The target is a bacterial phosphoglycerate kinase, or possibly one domain of it. The site on its surface spans strands and loops, mixing many acidic side chains with several hydrophobic ones.

Target sequence: MGLDMYACTLREPPAAPVDFEVEEATELHYWRKHPNLHGWMEQLYRQKGGNDAKFNCANLQLTADDLDRLETAIRNRTLPPTDGFFFGLSDGSEVTDDLAFVAKARAALAAGLAVFYTPWW

The starting design is an 80-residue helical minibinder: NKKKKKKAAASAAANGGKLTLADKINFRRRLYKLLDASTSPSNRAMLMMLIARVRAGKGEGIEEEVLEMEEEVEEEVAAQ

Predicted starting complex, target first:
Amino acid sequence: MGLDMYACTLREPPAAPVDFEVEEATELHYWRKHPNLHGWMEQLYRQKGGNDAKFNCANLQLTADDLDRLETAIRNRTLPPTDGFFFGLSDGSEVTDDLAFVAKARAALAAGLAVFYTPWW
Amino acid sequence: NKKKKKKAAASAAANGGKLTLADKINFRRRLYKLLDASTSPSNRAMLMMLIARVRAGKGEGIEEEVLEMEEEVEEEVAAQ
């Protein structure tokens, strides 16, 4: 039990920025119990008009501009403090892994793929 | 919807009865949406069992059961 967090690639862009279905997906990155990253993703999800009240098992596309903003938040340590039942804690040790994700996601976008985030808790 | 049922069944059959990553993402999305909408204890219990089967990657018959649950929850909500 707990927060599982996935980023995946798609060969075709999704039909909408949020709450889309996928016909295929390749895993790009995985986090477990990194609530402050999840909170950042939820803020973005809401800004894009996401409709899932819990932001659970919902899909969120990440664009190049989104990744630039994410990298800034990671480097400046301004990911929003977030908690939830069984989400664990973000303690700052995640920075190297989070930046590795951003690099992989940018490479996927440069290769013509789309990138999305989807949590499961 | 016969096309959705046939596509999901063909995907599971081609993959040895195991759900692909995309299947897991789509089925768990559908099931959690139903779980959030349902207040019926029997419907909720069945939805939780289906979520566990999706987590385990067990695809045999799951698309038909998910479609059935979508109908059941739709009827439940309409009766409110």
């Amino acid at each position: 039990m707990g927060l599982d967090m996935y980023a995946c690639t798609l060969r075709e862009p999704p039909a909408a920025p949020v709450d889309f279905e996928v016909e295929e997906a390749t895993e790009l990155h995985y986090w477990r119990k990194h609530p402050n990253l999840h909170g950042w993703m939820e803020q973005l999800y809401r800004q894009k008009g996401g409709n899932d009240a819990k932001f659970n098992c919902a899909n969120l596309q990440l664009t190049a501009d989104d990744l630039d903003r994410l990298e800034t938040a990671i480097r400046n340590r301004t990911l929003p403090p977030t908690d939830g039942f069984f989400f664990g804690l973000s303690d700052g040790s995640e920075v190297t892994d989070d930046l590795a994700f951003v690099a992989k996601a940018r490479a996927a976008l440069a290769a013509g793929l789309a990138v999305f985030y989807t949590p499961w808790w | 919807n016969k096309k959705k049922k046939k596509k999901a069944a063909a995907s599971a059959a081609a993959n040895g009865g195991k759900l692909t990553l995309a299947d897991k993402i789509n089925f768990r999305r559908r099931l959690y949406k139903l779980l959030d909408a349902s207040t019926s204890p029997s419907n909720r219990a069945m939805l939780m069992m289906l979520i566990a089967r999706v987590r385990a990657g067990k695809g045999e018959g799951i698309e038909e059961e998910v479609l059935e649950m979508e109908e059941e929850v739709e009827e439940e909500v309409a009766a409110q």

All structures and binding changes here are computed, not measured in the lab. Each variant makes one mutation in the reference, meaning the best binder so far.

## R29I in helix 2

The binder's Arg29 hydrogen-bonds to the backbone of target Asp19. Does R29I make a better binder than the starting design?

No, it is predicted to be a poorer one. Ile29 cannot be placed with confidence, so its contacts are unknown, but an isoleucine side chain has no way to make that hydrogen bond, which may explain the loss.

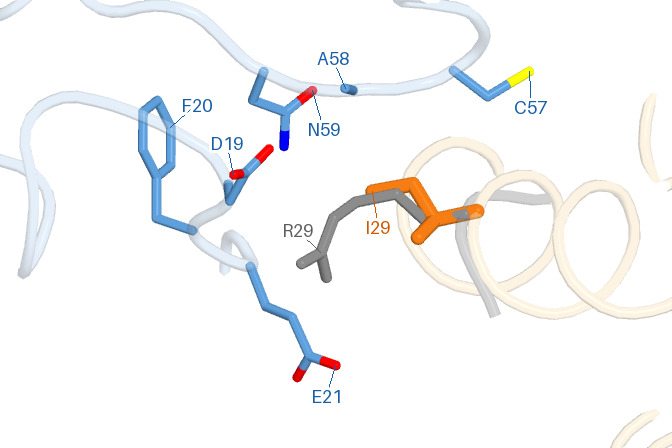
R29I, with the old side chain in gray, the new one in orange and target residues, including Asp19, Glu21 and Cys57, in blue. These views use one predicted model apiece and draw its polar contacts as dashes; the text follows the consensus of the predictions, so the two can differ.

## I25W in helix 2

Binder Ile25 rests against the target's hydrophobic Val22 and Phe116. Does I25W improve the fit?

No, modelled binding worsens sharply. The tryptophan's position is uncertain, though a reasonable guess is that its double ring is too large for the space isoleucine fills.

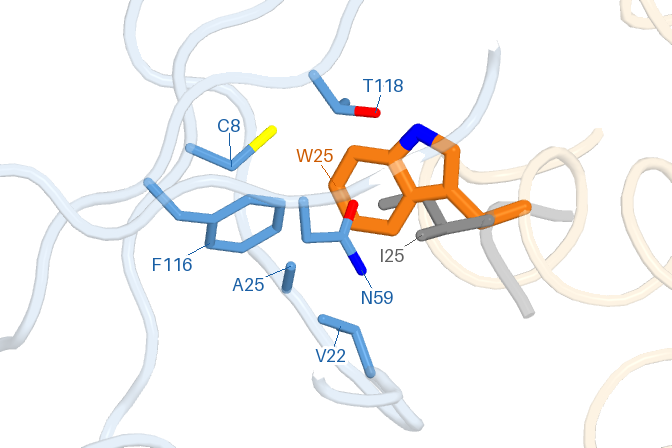
I25W beside target Val22, Phe116 and Thr118.

## M48Q in helix 3

Binder Met48 has no lasting contact with the target. What does M48Q mean for binding?

Predicted binding is enhanced, and this variant becomes the reference. Gln48 makes no consistent contact either, but binder Arg28 gains a hydrogen bond to the backbone of target Pro119. The benefit is presumably indirect, perhaps a shift in how the helices sit together.

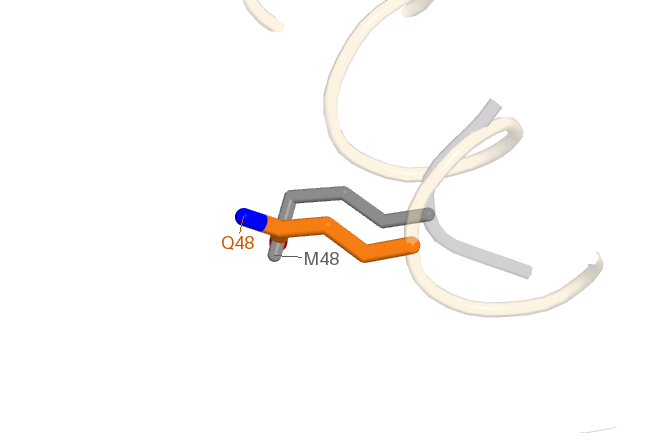
M48Q, with no target residue near enough to draw.

## D36Q in helix 2

Binder Asp36 forms a salt bridge with target Lys54 while lying near the like-charged target Asp52. With D36Q as the only difference, would binding stay the same?

No, it is expected to decrease. Gln36 only grazes those two residues. Binder Arg28 loses its bond to target Pro119, and binder Tyr32 trades target Trp120 for Asn56. The salt bridge seems to be worth more than any relief from repulsion.

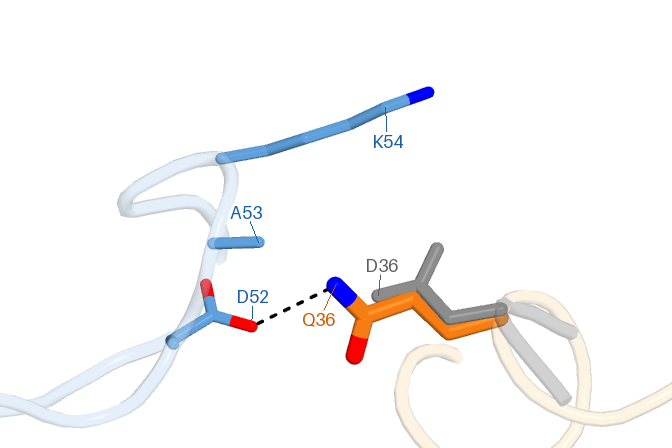
D36Q beside target Asp52, Ala53 and Lys54.

## E65L in helix 4

Binder Glu65 has no regular partner on the target. Does E65L raise binding?

It doesn't; it greatly lowers predicted binding. Leu65 also stays off the interface, while binder Arg28 loses its bond to target Pro119 and binder Asp36 is no longer near target Asp52. These changes do not readily explain so large a drop.

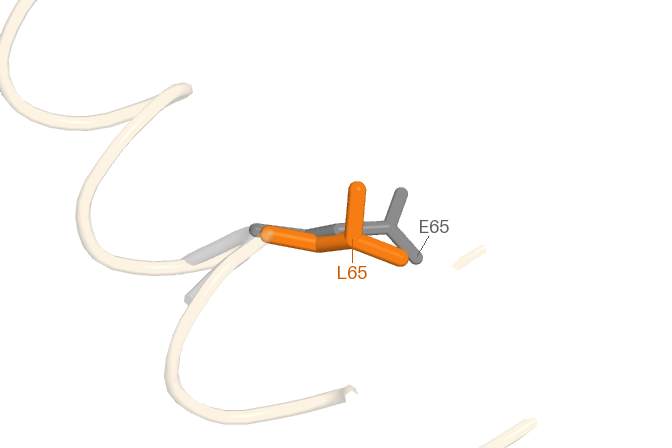
E65L, with no target residue within drawing range.

## R55E in helix 3

Binder Arg55 makes a salt bridge with target Asp4 and leans on target Trp120. Is the R55E variant a better binder than the reference?

No, it is modelled as a poorer one. Glu55 keeps neither contact, binder Arg28 loses its hydrogen bonds to target Thr118 and Pro119, and binder Tyr32 leaves Trp120. The likely cause is the loss of a long, positive side chain that pairs with Asp4.

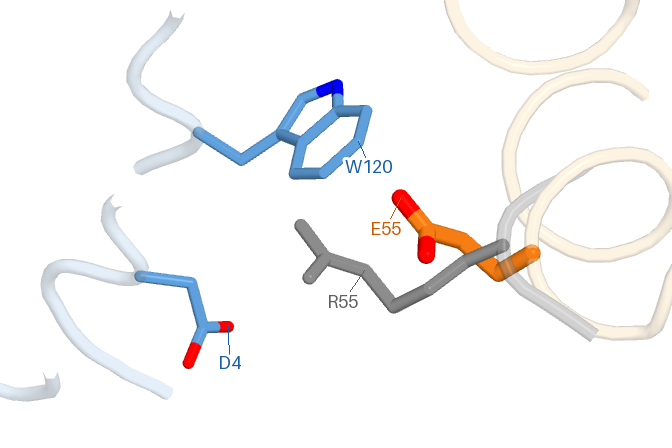
R55E beside target Asp4 and Trp120.

## I25L in helix 2

Binder Ile25 touches target Val22 and Phe116, and leucine has the same atoms, branched differently. Does I25L improve complementarity?

No, computed binding worsens. Leu25 keeps Phe116 but exchanges Val22 for target Thr118. The binder also loses Asn26's hydrogen bond to target Val22 and the contacts of Leu21 and Arg29 with target Thr26 and Cys57, while its Arg55 nears the like-charged target Arg32. Shape appears to matter here as well as hydrophobicity.

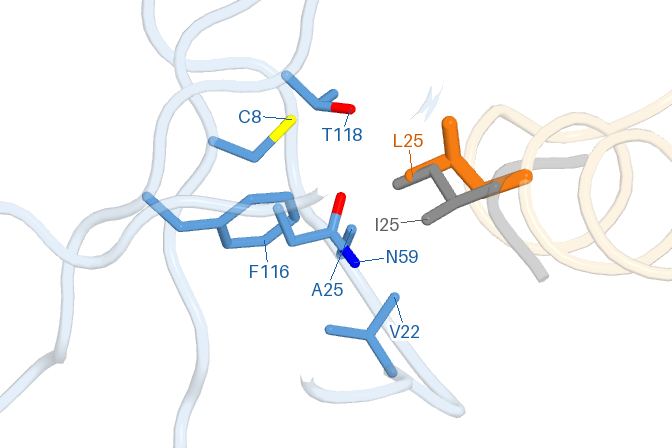
I25L beside target Val22, Phe116 and Thr118.

## A22G in helix 2

The methyl group of binder Ala22 sits against target Glu24. What is the consequence of A22G?

Predicted binding is much reduced. Gly22 merely brushes target Val22, Glu23 and Ala25, and binder Arg28 loses its bond to target Pro119. Glycine removes packing surface and tends to destabilize helices, and either effect could contribute.

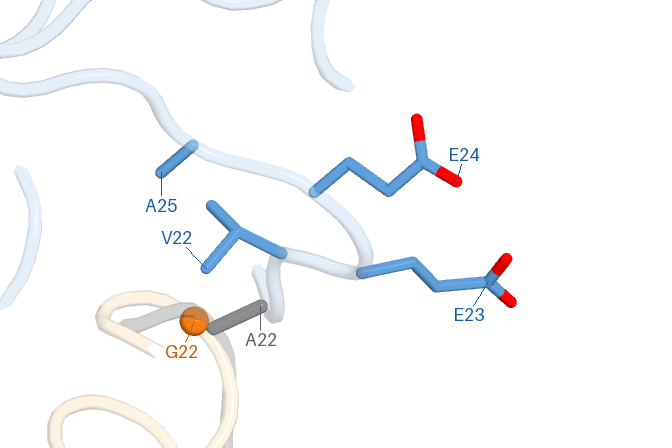
A22G beside target Val22, Glu23, Glu24 and Ala25.

## A22F in helix 2

A22F puts an aromatic ring where binder Ala22 meets target Glu24. If nothing else is mutated, does binding remain the same?

No, it falls steeply in the prediction. Phe22 contacts target Val22, Glu23 and Glu24, and new contacts appear elsewhere. However, binder Leu21 swaps target Ala25 and Thr26 for Tyr6, and binder Ile25 loses target Val22. The ring probably wedges its neighbors out of place.

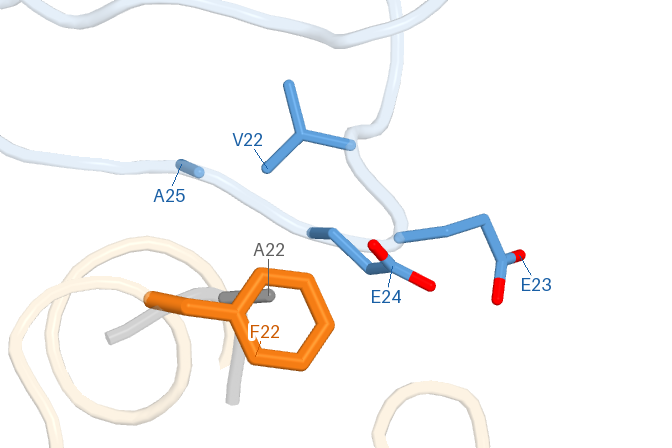
A22F beside the target stretch from Val22 to Ala25.

## R55I in helix 3

R55I replaces binder Arg55, the partner of target Asp4 and Trp120, with a shorter, uncharged residue. Does it strengthen binding?

It doesn't; modelled binding weakens. Ile55 has no stable hold on the target, and binder Arg28 and Tyr32 lose the same contacts as in R55E. Since neutral and acidic replacements both do worse, the missing arginine is a likelier explanation than repulsion alone.

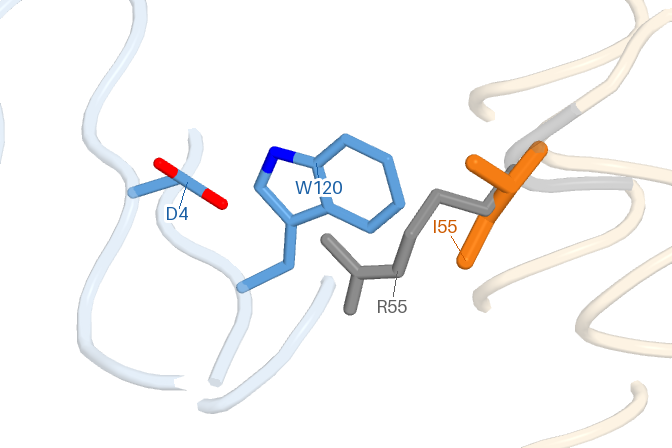
R55I beside target Asp4 and Trp120.

## Y32Q in helix 2

Binder Tyr32 lies against target Cys57 and Trp120, and hydrogen-bonds to the latter. Does Y32Q give a better binder?

Yes, it is predicted to, and Y32Q joins M48Q in the reference. Gln32 settles against target Asn56 and Cys57. Binder Arg28 gives up its bonds to target Thr118 and Pro119, and binder Arg55 leaves Trp120. A slimmer polar side chain may suit this loop, although the contacts alone do not explain the gain.

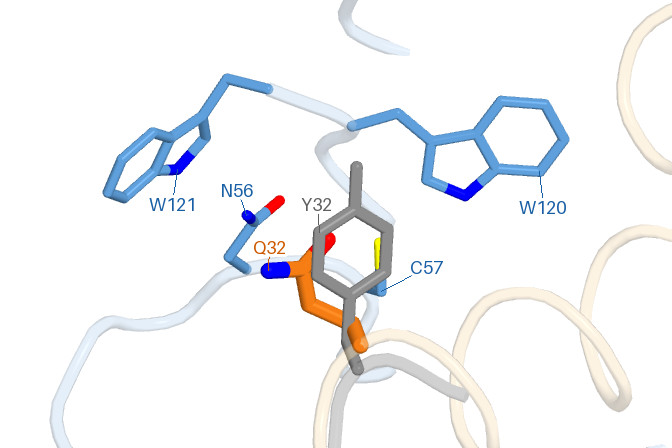
Y32Q beside target Asn56, Cys57, Trp120 and Trp121.

## N26Y in helix 2

Binder Asn26 hydrogen-bonds to the backbone of target Val22. Does N26Y make the surfaces match better?

No, binding is expected to worsen. Tyr26 only skims target Glu21, and the bond to Val22 is gone. Binder Arg29 also moves its hydrogen bond from the backbone of target Asp19 to that of Cys57. A short amide seems better sized to reach the backbone here.

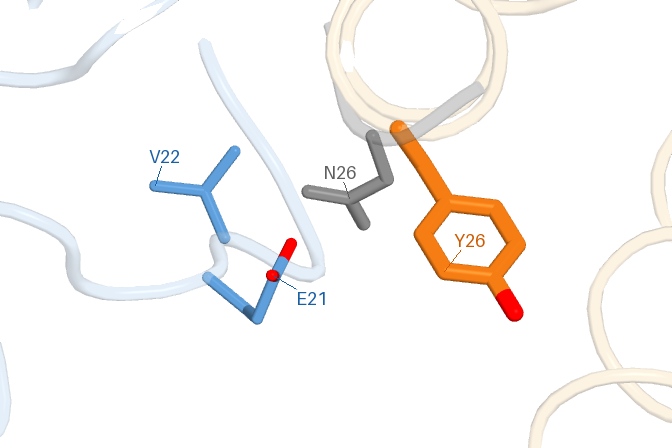
N26Y beside target Glu21 and Val22.

## R28F in helix 2

Binder Arg28 lies along target Cys57 and Trp120. How does R28F affect binding?

Computed binding is greatly reduced. Phe28 touches the same two residues, and binder Ile25 gains target Thr118, but binder Leu21 and Gln32 lose target Thr26 and Asn56, respectively. Arginine's flexibility, or its charge near an acidic target, may supply something a rigid ring cannot.

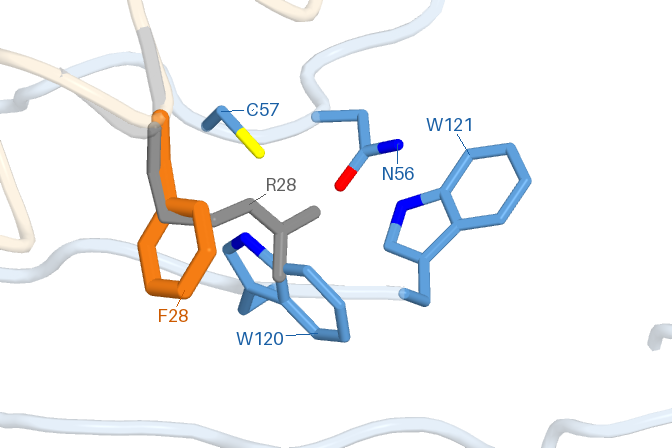
R28F beside target Asn56, Cys57 and Trp120.

## D36W in helix 2

Binder Asp36, still near target Asp52, both touches target Lys54 and pairs with its charge. Would D36W alone leave binding unchanged?

No, a large decrease is predicted. Trp36 rests on Lys54 without a salt bridge. Binder Arg28 and Arg55 regain target Thr118 and Trp120, but binder Arg29 loses its salt bridge to target Glu21, and binder Gln32 loses target Asn56. As with D36Q, the negative charge looks important.

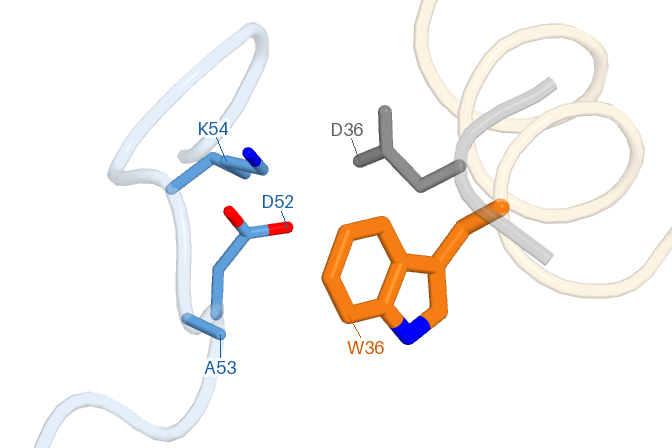
D36W beside target Asp52, Ala53 and Lys54.

## R29Y in helix 2

In the reference, binder Arg29 bonds to the backbone of target Asp19 and forms a salt bridge with target Glu21. Does R29Y increase binding?

It doesn't; modelled binding drops a long way. Tyr29 lies against target Glu21 and Ala58 but makes neither polar interaction. Together with R29I, this suggests that the acidic loop favors a positively charged hydrogen-bond donor.

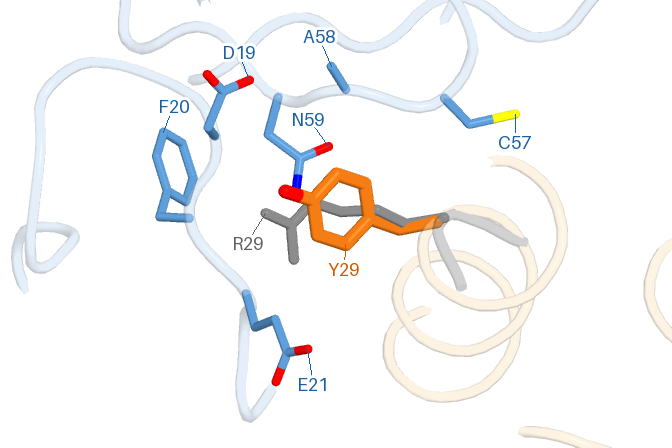
R29Y beside target Asp19, Glu21 and Ala58.

## E75A in helix 4

Binder Glu75 makes no persistent target contact. Is the E75A variant a better binder than the reference?

No, the two are predicted to be about on par, and the mutation is not kept. Ala75 does not engage the target either, which probably explains the lack of effect.

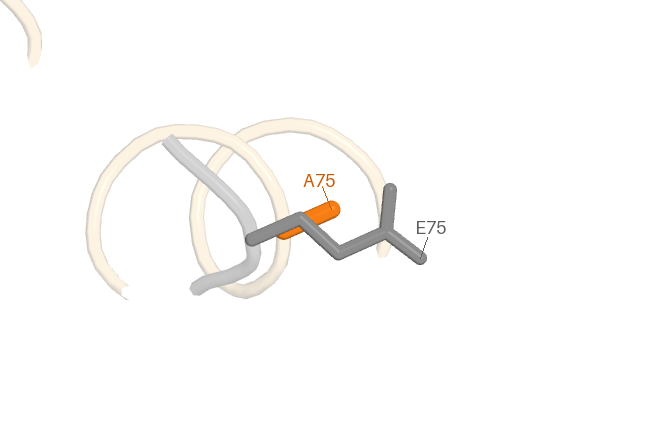
E75A, with no target residue close enough to show.

## L21H in helix 2

Binder Leu21 spans target Ala25, Thr26 and Glu27. Does L21H improve the fit along this stretch?

No, predicted binding becomes far worse. His21 retains only Glu27. Binder Asn26 and Arg29 add packing against target Val22 and Asp19, while binder Gln32 loses target Asn56. The flat, more polar histidine likely covers this surface less well than leucine.

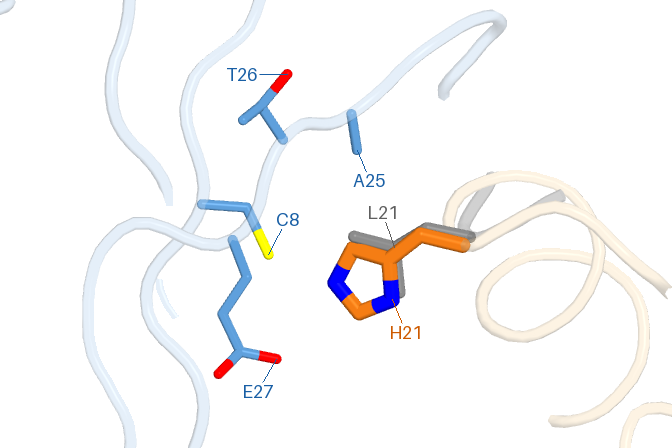
L21H beside target Cys8, Ala25, Thr26 and Glu27.

## A22M in helix 2

Binder Ala22 now nestles against target Val22 and Glu24. What follows from A22M, with its long, flexible side chain?

Binding is strongly reduced in the model. Met22 reaches every target residue from Val22 to Ala25, but binder Leu21 loses target Thr26, binder Ile25 loses target Val22, and binder Arg29 loses its bond to target Asp19. As with phenylalanine, extra bulk appears to gain local contact at the expense of the rest of the helix.

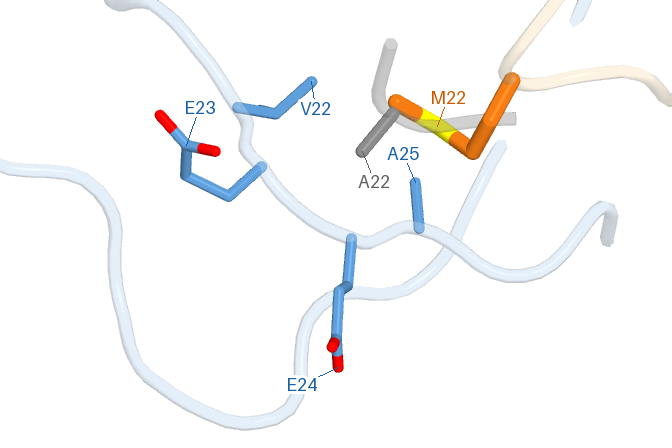
A22M beside target Val22, Glu23, Glu24 and Ala25.

## What the target wants

The best design overall is M48Q/Y32Q. It is predicted to bind far better than the starting design, and its interface is modelled with confidence.

Final sequence: NKKKKKKAAASAAANGGKLTLADKINFRRRLQKLLDASTSPSNRAMLQMLIARVRAGKGEGIEEEVLEMEEEVEEEVAAQ

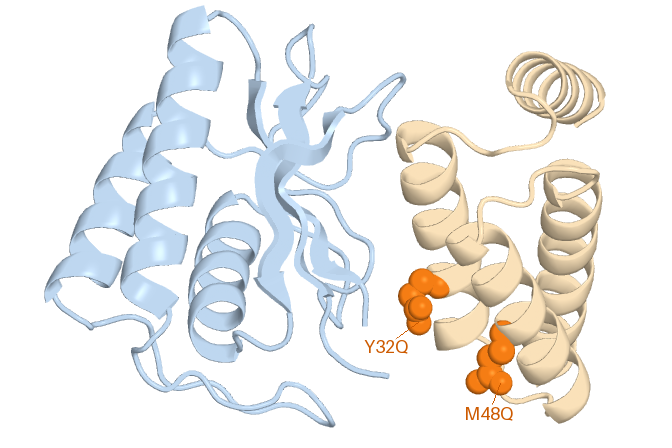
The final complex, with the target in pale blue, the binder in pale orange and the M48Q/Y32Q side chains as orange spheres.

The predictions favor an interface carried by binder helix 2, with closely fitted nonpolar side chains at one end. Leu21 covers target Ala25 to Glu27, and Ile25 meets target Val22, Phe116 and Trp120. Between them, binder position 22 does best as alanine, with both smaller and larger replacements faring much worse.

Further along, they favor specific polar partners: binder Asn26 for the backbone of target Val22, binder Arg29 for target Asp19 and Glu21, and binder Asp36 for target Lys54. Binder Arg28 is preferred against target Cys57 and Trp120, and binder Gln32 against target Asn56 and Cys57. On helix 3, glutamine is favored at 48, apparently indirectly, and arginine beats both replacements at 55, although it is not among the final interface contacts.

The changes to avoid, on these predictions, are adding aromatic bulk to the binding face of helix 2, reshaping Ile25, and giving up salt bridges or the hydrogen bonds to target Asp19 and Val22. Positions away from the interface also need care, since E65L is costly while E75A makes little difference.